Researcher: The target is a DNA primase/polymerase bifunctional N-terminal domain-containing protein from an unclassified Streptomyces.

Target sequence: MALQDVLVHTRHERQLAVSHWLLAAAQDMKEARKEWAVGGIALLRCGGIFSAIRVPAEVVHAAAGTEELHKVNAYLSAALMGGPVFVDVASRRYYVLVPASAAHQDVWKSRLVPEAECLGAGCFLGVPTPSATAPSEARSYWCVPMDSPGELCVPQAVSQLVMTGRYQQAAAERGAGE

Starting minibinder: MSAFEFEYESEEDEELERELVKAARIVRRAMRNGEPLTPEEKKLLRKVAKRLAKNPKLKKKMRNLYEAIKEVLESQ

Here is the predicted structure of the unmutated complex.
């Protein structure tokens, strides 16, 4: 009976499983593991097992109504329904992991969602190690970690987040413009 | 330093934030796996949906979550 209860995965075991899944996007898995070990960021290919939607930090912060990191992370977790998101602090961009097929959707091709870009086939992305869930020396960390291997964000949730952020930006400009 | 900077968020605001995050996880699991909700999970989702319905500004920010909660509850 106790062994059956131990089959519930620990946080560490789930992080290992997520890292193994992500490494399927690596050009060279051994090299990607070294990149994670040395600098915390590994270069992974988009378009195969995932794509990413890049959103400027100012849009995310406007949608959240704050720049406070813990509140932004909670907002993202709730608004994206647990979809995995990391931030690149140096470039001030958030990256939401979505199904690879999102890059083929018309909404992302036609720029109906301004300022956001879907990174698909032909793109490489610096992805933080799964255990990087807080600011550190590395430039990127997970605001919303991937909870299980292959758990990706619904792309439509990202488009709604961006529109919310754009709406909030426009509303703030009208209030300040007078 | 202003008084706002010295005050902590109320316990109710912190509770709502935690409930929103937990509701998001429950909805994601239910939608992904088709797994039935426990009575406790249903109660939480109904509570969160009601609180969002009463707060149009928050509901707008959480529109994805709100609509997903409604869909999951209706499918039970």
């Amino acid at each position: 009976m106790a062994l059956q209860d131990v089959l519930v995965h620990t946080r560490h075991e789930r992080q290992l499983a997520v890292s193994h899944w992500l490494l399927a996007a690596a050009q060279d898995m051994k090299e990607a593991r070294k990149e994670w070990a040395v600098g915390g960021i590994a270069l992974l290919r988009c378009g195969g097992i995932f794509s990413a939607i890049r959103v400027p930090a100012e849009v995310v912060h406007a949608a959240a109504g704050t720049e406070e990191l813990h509140k932004v992370n909670a907002y993202l977790s709730a608004a994206l329904m647990g979809g995995p998101v990391f931030v690149d602090v140096a470039s001030r961009r958030y990256y939401v992991l979505v199904p690879a097929s999102a890059a083929h959707q018309d909404v992302w091709k036609s720029r109906l969602v301004p300022e956001a870009e879907c990174l698909g086939a032909g793109c490489f992305l610096g992805v933080p190690t799964p255990s990087a869930t807080a600011p550190s020396e590395a430039r990127s960390y997970w605001c919303v970690p991937m909870d299980s291997p292959g758990e990706l964000c619904v792309p439509q949730a990202v488009s709604q987040l961006v529109m919310t952020g754009r709406y909030q930006q426009a509303a703030a400009e009208r209030g300040a413009g007078e | 330093m202003s008084a706002f900077e010295f005050e902590y968020e109320s316990e109710e605001d912190e509770e709502l934030e935690r409930e929103l995050v937990k509701a998001a996880r429950i909805v994601r699991r239910a939608m992904r796996n088709g797994e039935p909700l426990t009575p406790e999970e249903k109660k939480l989702l109904r509570k969160v949906a009601k609180r969002l319905a009463k707060n149009p500004k928050l509901k707008k920010k959480m529109r994805n979550l709100y609509e997903a909660i409604k869909e999951v509850l209706e499918s039970q």

Modeller: The structures and binding effects here, however plausible, are computed rather than measured.

Researcher: Is the binder mutation R32F an upgrade?

Modeller: No, a predicted downgrade. R32, on the binder's first helix, rests against target E151 and forms a salt bridge with it. Phenylalanine cannot pair with that negative charge, which may be why the variant has no reliable docked position.

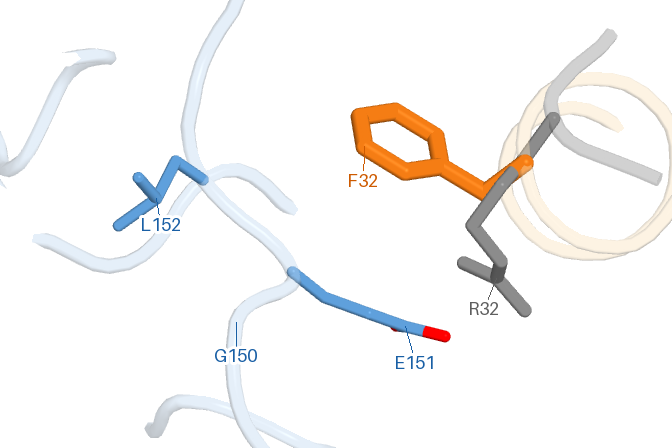
R32F beside target G150, E151 and L152, with the old side chain gray, the new one orange and target residues blue. Here and below, any dashes link polar atoms that lie close in one sampled model; a bond that most other predictions lack is treated as absent in the text.

Researcher: Does R32H favour binding or disfavour it?

Modeller: It strongly disfavours it in the prediction, and the binder's placement is uncertain. Histidine is shorter than arginine and mostly neutral, so it probably cannot sustain the bridge to target E151.

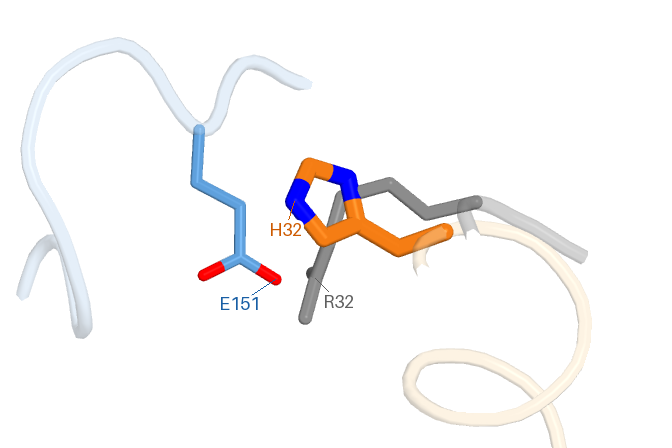
R32H beside target E151.

Researcher: Determine whether binding rises after R32S+N64Q.

Modeller: No, predicted binding falls. On the binder's third helix, N64 hydrogen-bonds to the backbone of target A79 and A157. Glutamine's extra length could upset those bonds, while serine removes the charge facing target E151. No clear pose emerges, and the two effects cannot be separated.

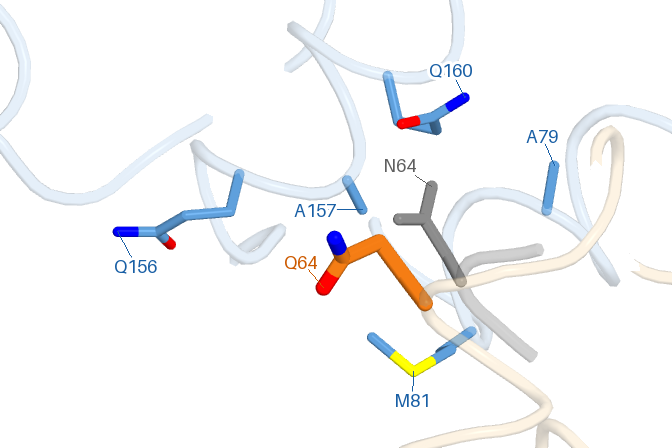
N64Q among target A79, M81, Q156, A157 and Q160.

Researcher: True or false: R32E+L65I strengthens binding to the target.

Modeller: False; modelled binding gets much weaker, with no dependable pose. Glutamate would likely repel target E151. Binder L65, on the third helix, only grazes target A78 and M81, but its replacement may contribute too.

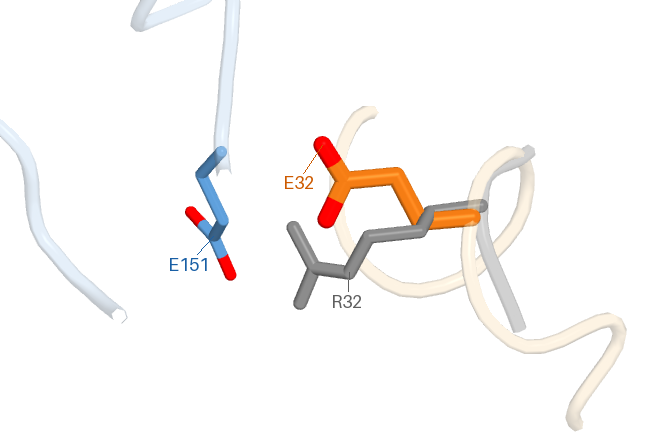
R32E near target E151, with the variant laid onto the parent's pose.

Researcher: Is R63E an upgrade?

Modeller: No, a computed downgrade. R63, on the binder's third helix, only brushes target Q160, and the variant cannot be placed reliably. That light contact does not explain the cost of reversing the charge.

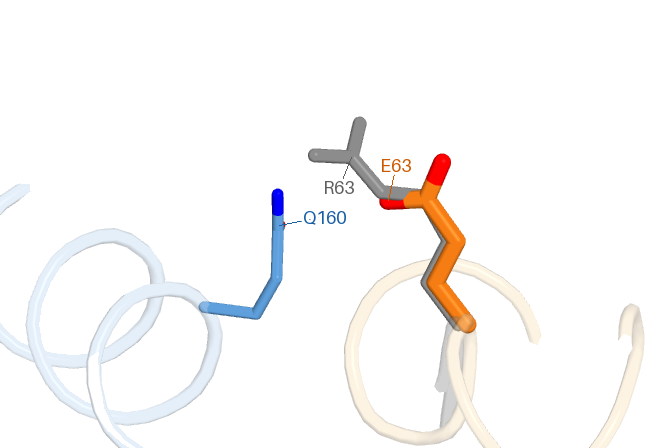
R63E beside target Q160.

Researcher: Does R28E favour binding or disfavour it?

Modeller: It is predicted to disfavour it heavily. R28, on the binder's first helix, forms a salt bridge with target E151 and hydrogen-bonds to the backbone of M81, E151 and L152. Glutamate reverses the charge and cannot donate those bonds, plausibly explaining why the docking becomes uncertain.

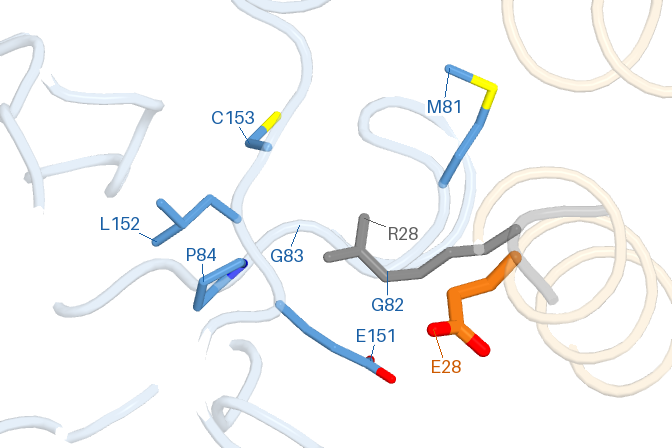
R28E near target M81, G82, E151 and L152, with the variant laid onto the parent's pose.

Researcher: Determine whether binding rises after L65N.

Modeller: No, it falls sharply in the model, leaving no trustworthy pose. Leucine's contact with target A78 and M81 is faint, but a polar amide may suit those nonpolar surroundings poorly or unsettle the binder's helix.

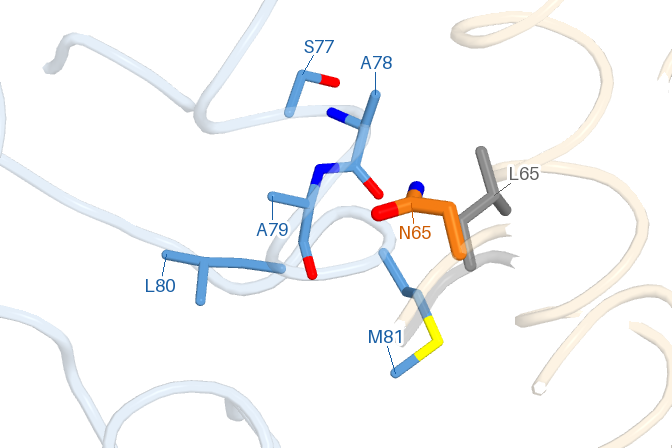
L65N near target A78, A79 and M81, with the variant laid onto the parent's pose.

Researcher: True or false: L65V strengthens binding.

Modeller: False; predicted binding gets weaker, and the pose is again unresolved. Being hydrophobic is apparently not enough beside target A78 and M81. Valine is shorter than leucine and branches next to the backbone, a shape that helices tolerate less well.

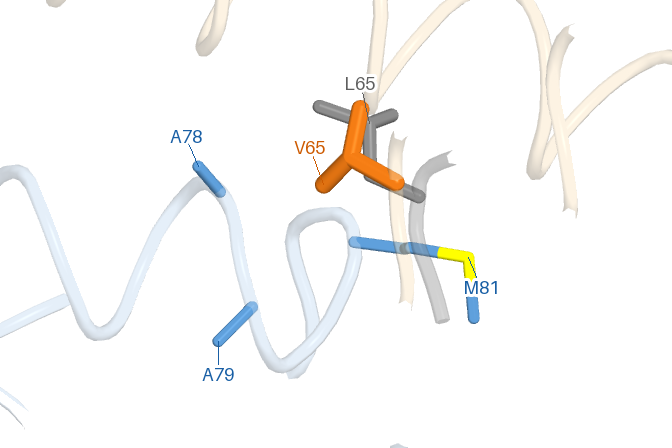
L65V beside target A78, A79 and M81.

Researcher: Is E17Q an upgrade?

Modeller: No, a modelled downgrade. E17, on the binder's first helix, lies against target A74, whereas the variant has no settled placement. Glutamine is similar in size, so the charge may matter, though the alanine contact does not explain why.

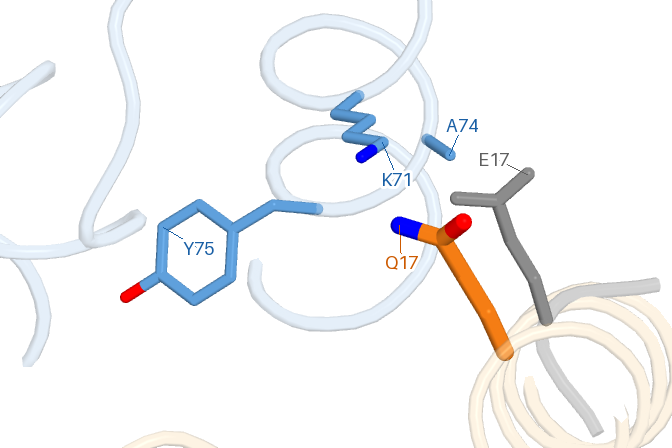
E17Q near target K71, A74 and Y75.

Researcher: Does K61R favour binding or disfavour it?

Modeller: It greatly favours it in the prediction, and this variant becomes the parent sequence. K61, on the binder's third helix, hydrogen-bonds to the backbone of target A64. Arginine instead bonds to the backbone of target A62 and A63, and both bonds to and lies against Q168, while its own backbone bonds to target Y75. Its broad guanidinium group probably spans acceptors that lysine's amine cannot reach together.

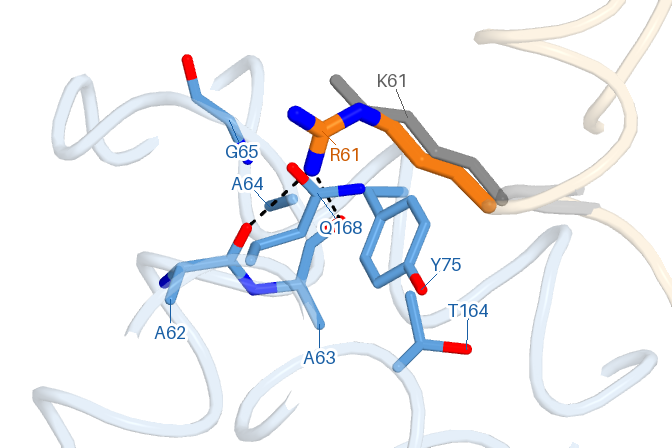
K61R among target A62, A63, A64, Y75 and Q168.

Researcher: Determine whether binding rises after adding L20F+L65I to that parent sequence.

Modeller: No, computed binding falls steeply. Position 20, on the binder's first helix, only skims target A78 with either side chain. At 65, leucine now packs against target A78, but isoleucine merely grazes A78 and M81. Binder M62 also loses its packing with target A79. Looser packing may be responsible, though this round isolates neither mutation.

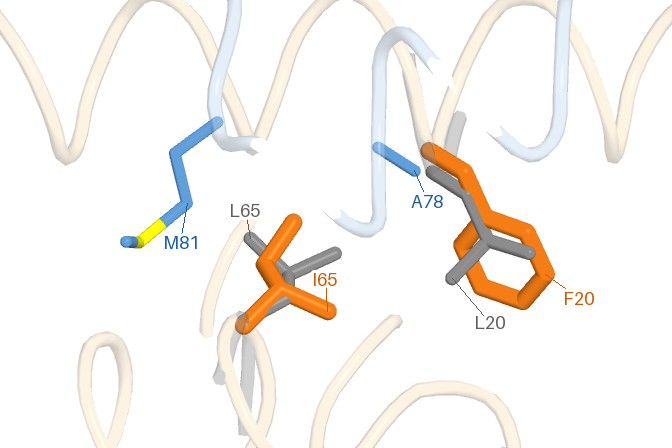
L20F+L65I beside target A78 and M81.

Researcher: True or false: F6W+A24G strengthens binding.

Modeller: True, predicted binding improves, and both first-helix mutations enter the parent sequence. Binder F6 has no steady target contact, while tryptophan brushes target T66 and K71. Binder A24 sits against target A78, while glycine only skims A78 and M81. Elsewhere, binder R25 gains a salt bridge with target D147, and binder N64 loses its bond to the backbone of target A79. The binder may be settling differently, but neither mutation can be credited alone.

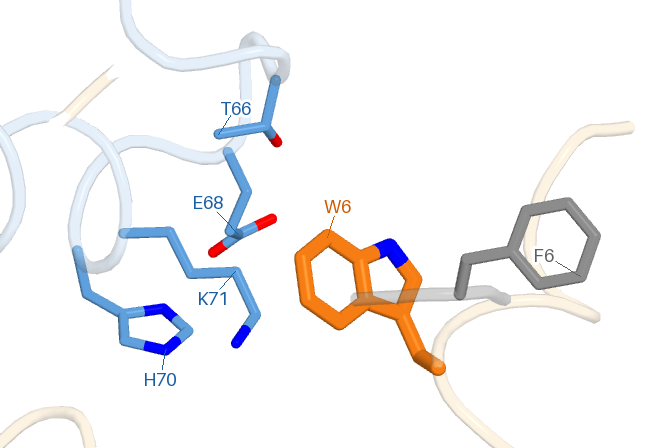
F6W near target T66, E68, H70 and K71, with the old binder laid onto the new pose.

Researcher: Is Y8G an upgrade?

Modeller: No, more of a sidegrade in the model, so the parent sequence keeps Y8. Neither residue at this first-helix position touches the target steadily, which probably explains the indifference.

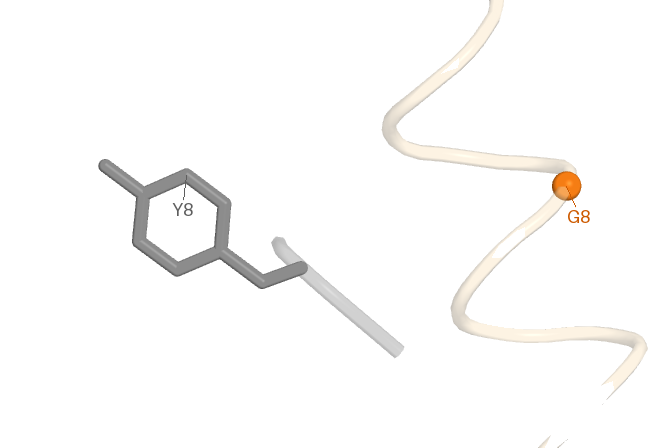
Y8G, with the old binder laid onto the new pose and no target residue close enough to draw.

Researcher: Does E17P favour binding or disfavour it?

Modeller: It is expected to disfavour it severely. Position 17 loses contact with target A74, and binder L65 stops packing against target A78. Proline lacks the backbone hydrogen that a helix needs, so a distortion could spread across the interface.

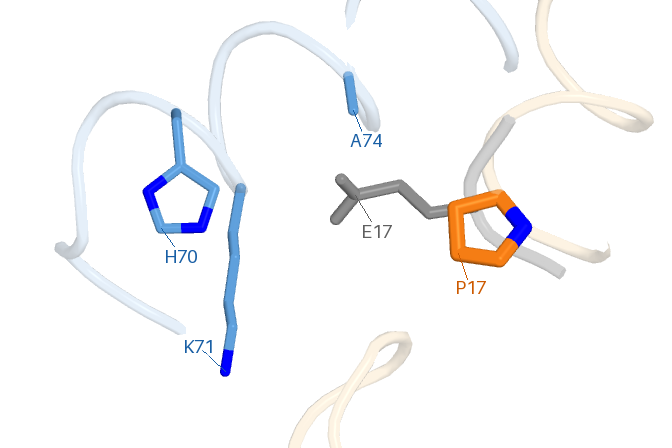
E17P near target H70, K71 and A74.

Researcher: Determine whether binding rises after N64Y.

Modeller: Yes, predicted binding rises, and Y64 joins the parent sequence. Asparagine bonds to the backbone of target A157 and rests against A157 and Q160. Tyrosine gives up the bond, keeps that packing and extends it to target M81 and Q156. Binder R25 also gains packing with target G82, and binder L65 with target M81. The broader contact seems to outweigh the lost bond.

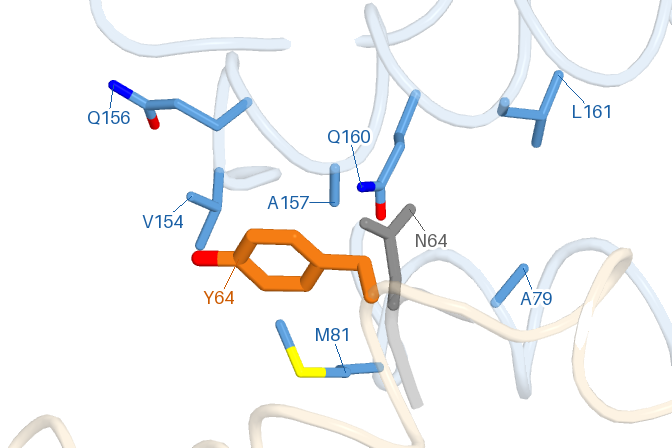
N64Y among target M81, Q156, A157 and Q160.

Researcher: True or false: R63S strengthens binding.

Modeller: False; computed binding is essentially unchanged, and R63 stays. Arginine now lies against target Q160, whereas serine hydrogen-bonds to it, apparently an even trade.

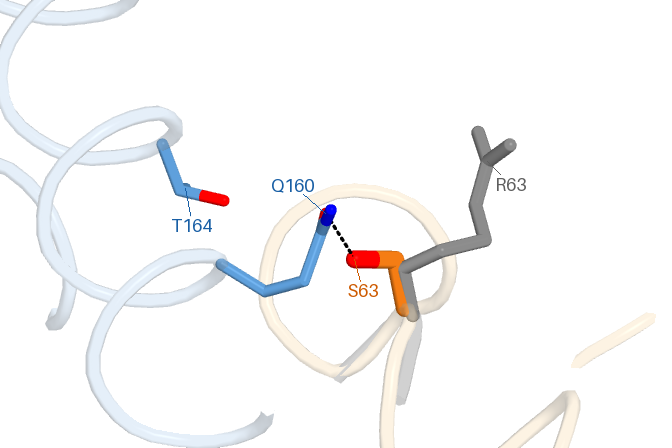
R63S beside target Q160 and T164.

Researcher: Is L65W an upgrade?

Modeller: No, a large predicted downgrade. Leucine fits against target A78 and M81, but tryptophan keeps only M81, and binder V21 loses its packing with target A74. Binder R25, V27 and R61 gain packing with target D147, M81 and T164, respectively, without making up the loss. The bulky ring may push the binder into a poorer fit.

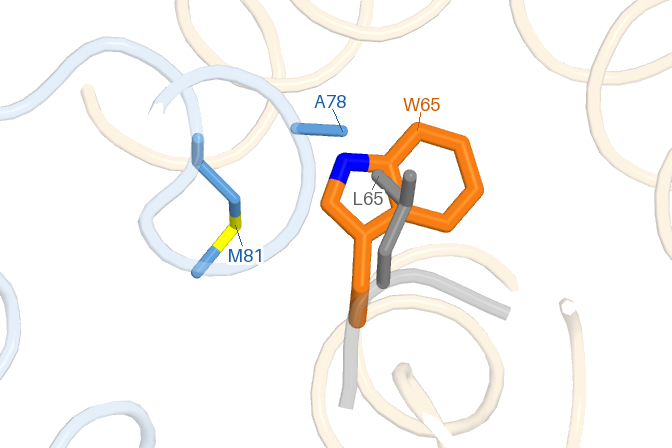
L65W beside target A78 and M81.

Researcher: Which design is best overall?

Modeller: The one carrying F6W+A24G+K61R+N64Y. It is predicted to bind far better than the start, with a confidently modelled interface.

Final sequence: MSAFEWEYESEEDEELERELVKAGRIVRRAMRNGEPLTPEEKKLLRKVAKRLAKNPKLKKRMRYLYEAIKEVLESQ

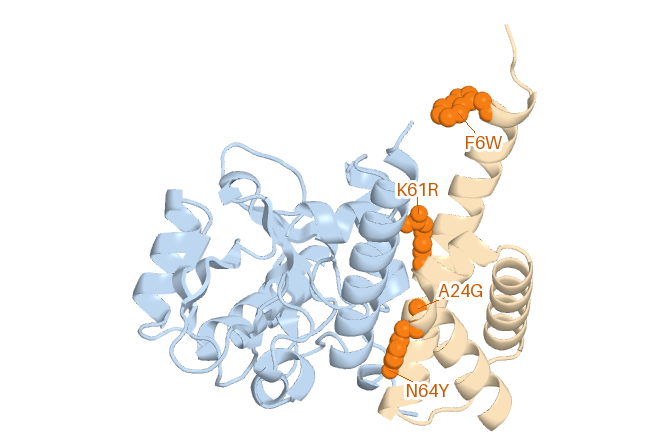
The final complex, with the target pale blue, the binder pale orange and side chains that differ from the start as orange spheres.

Researcher: What does this target want from a binder?

Modeller: On the binder's first helix, the predictions favour arginines at 28 and 32 facing target E151, with binder R25 pairing with target D147. They also favour glutamate at 17, which in the final model forms a salt bridge with target K71, while binder V21 covers target A74 and S77. Binder W6 and G24 are supported only as a pair.

On the third helix, they favour arginine at 61 to bond to the target backbone at A62 and A63, tyrosine at 64 to cover target M81, Q156, A157 and Q160, and leucine at 65 against target A78 and M81. Binder K60 rests on target Y167 and binder M62 on target Y75, A78 and A79, though neither is varied.

The predictions argue against losing the positive charge at 32, glutamate at 28 or 63, glutamine or proline at 17, and polar, shorter or much bulkier replacements for leucine at 65.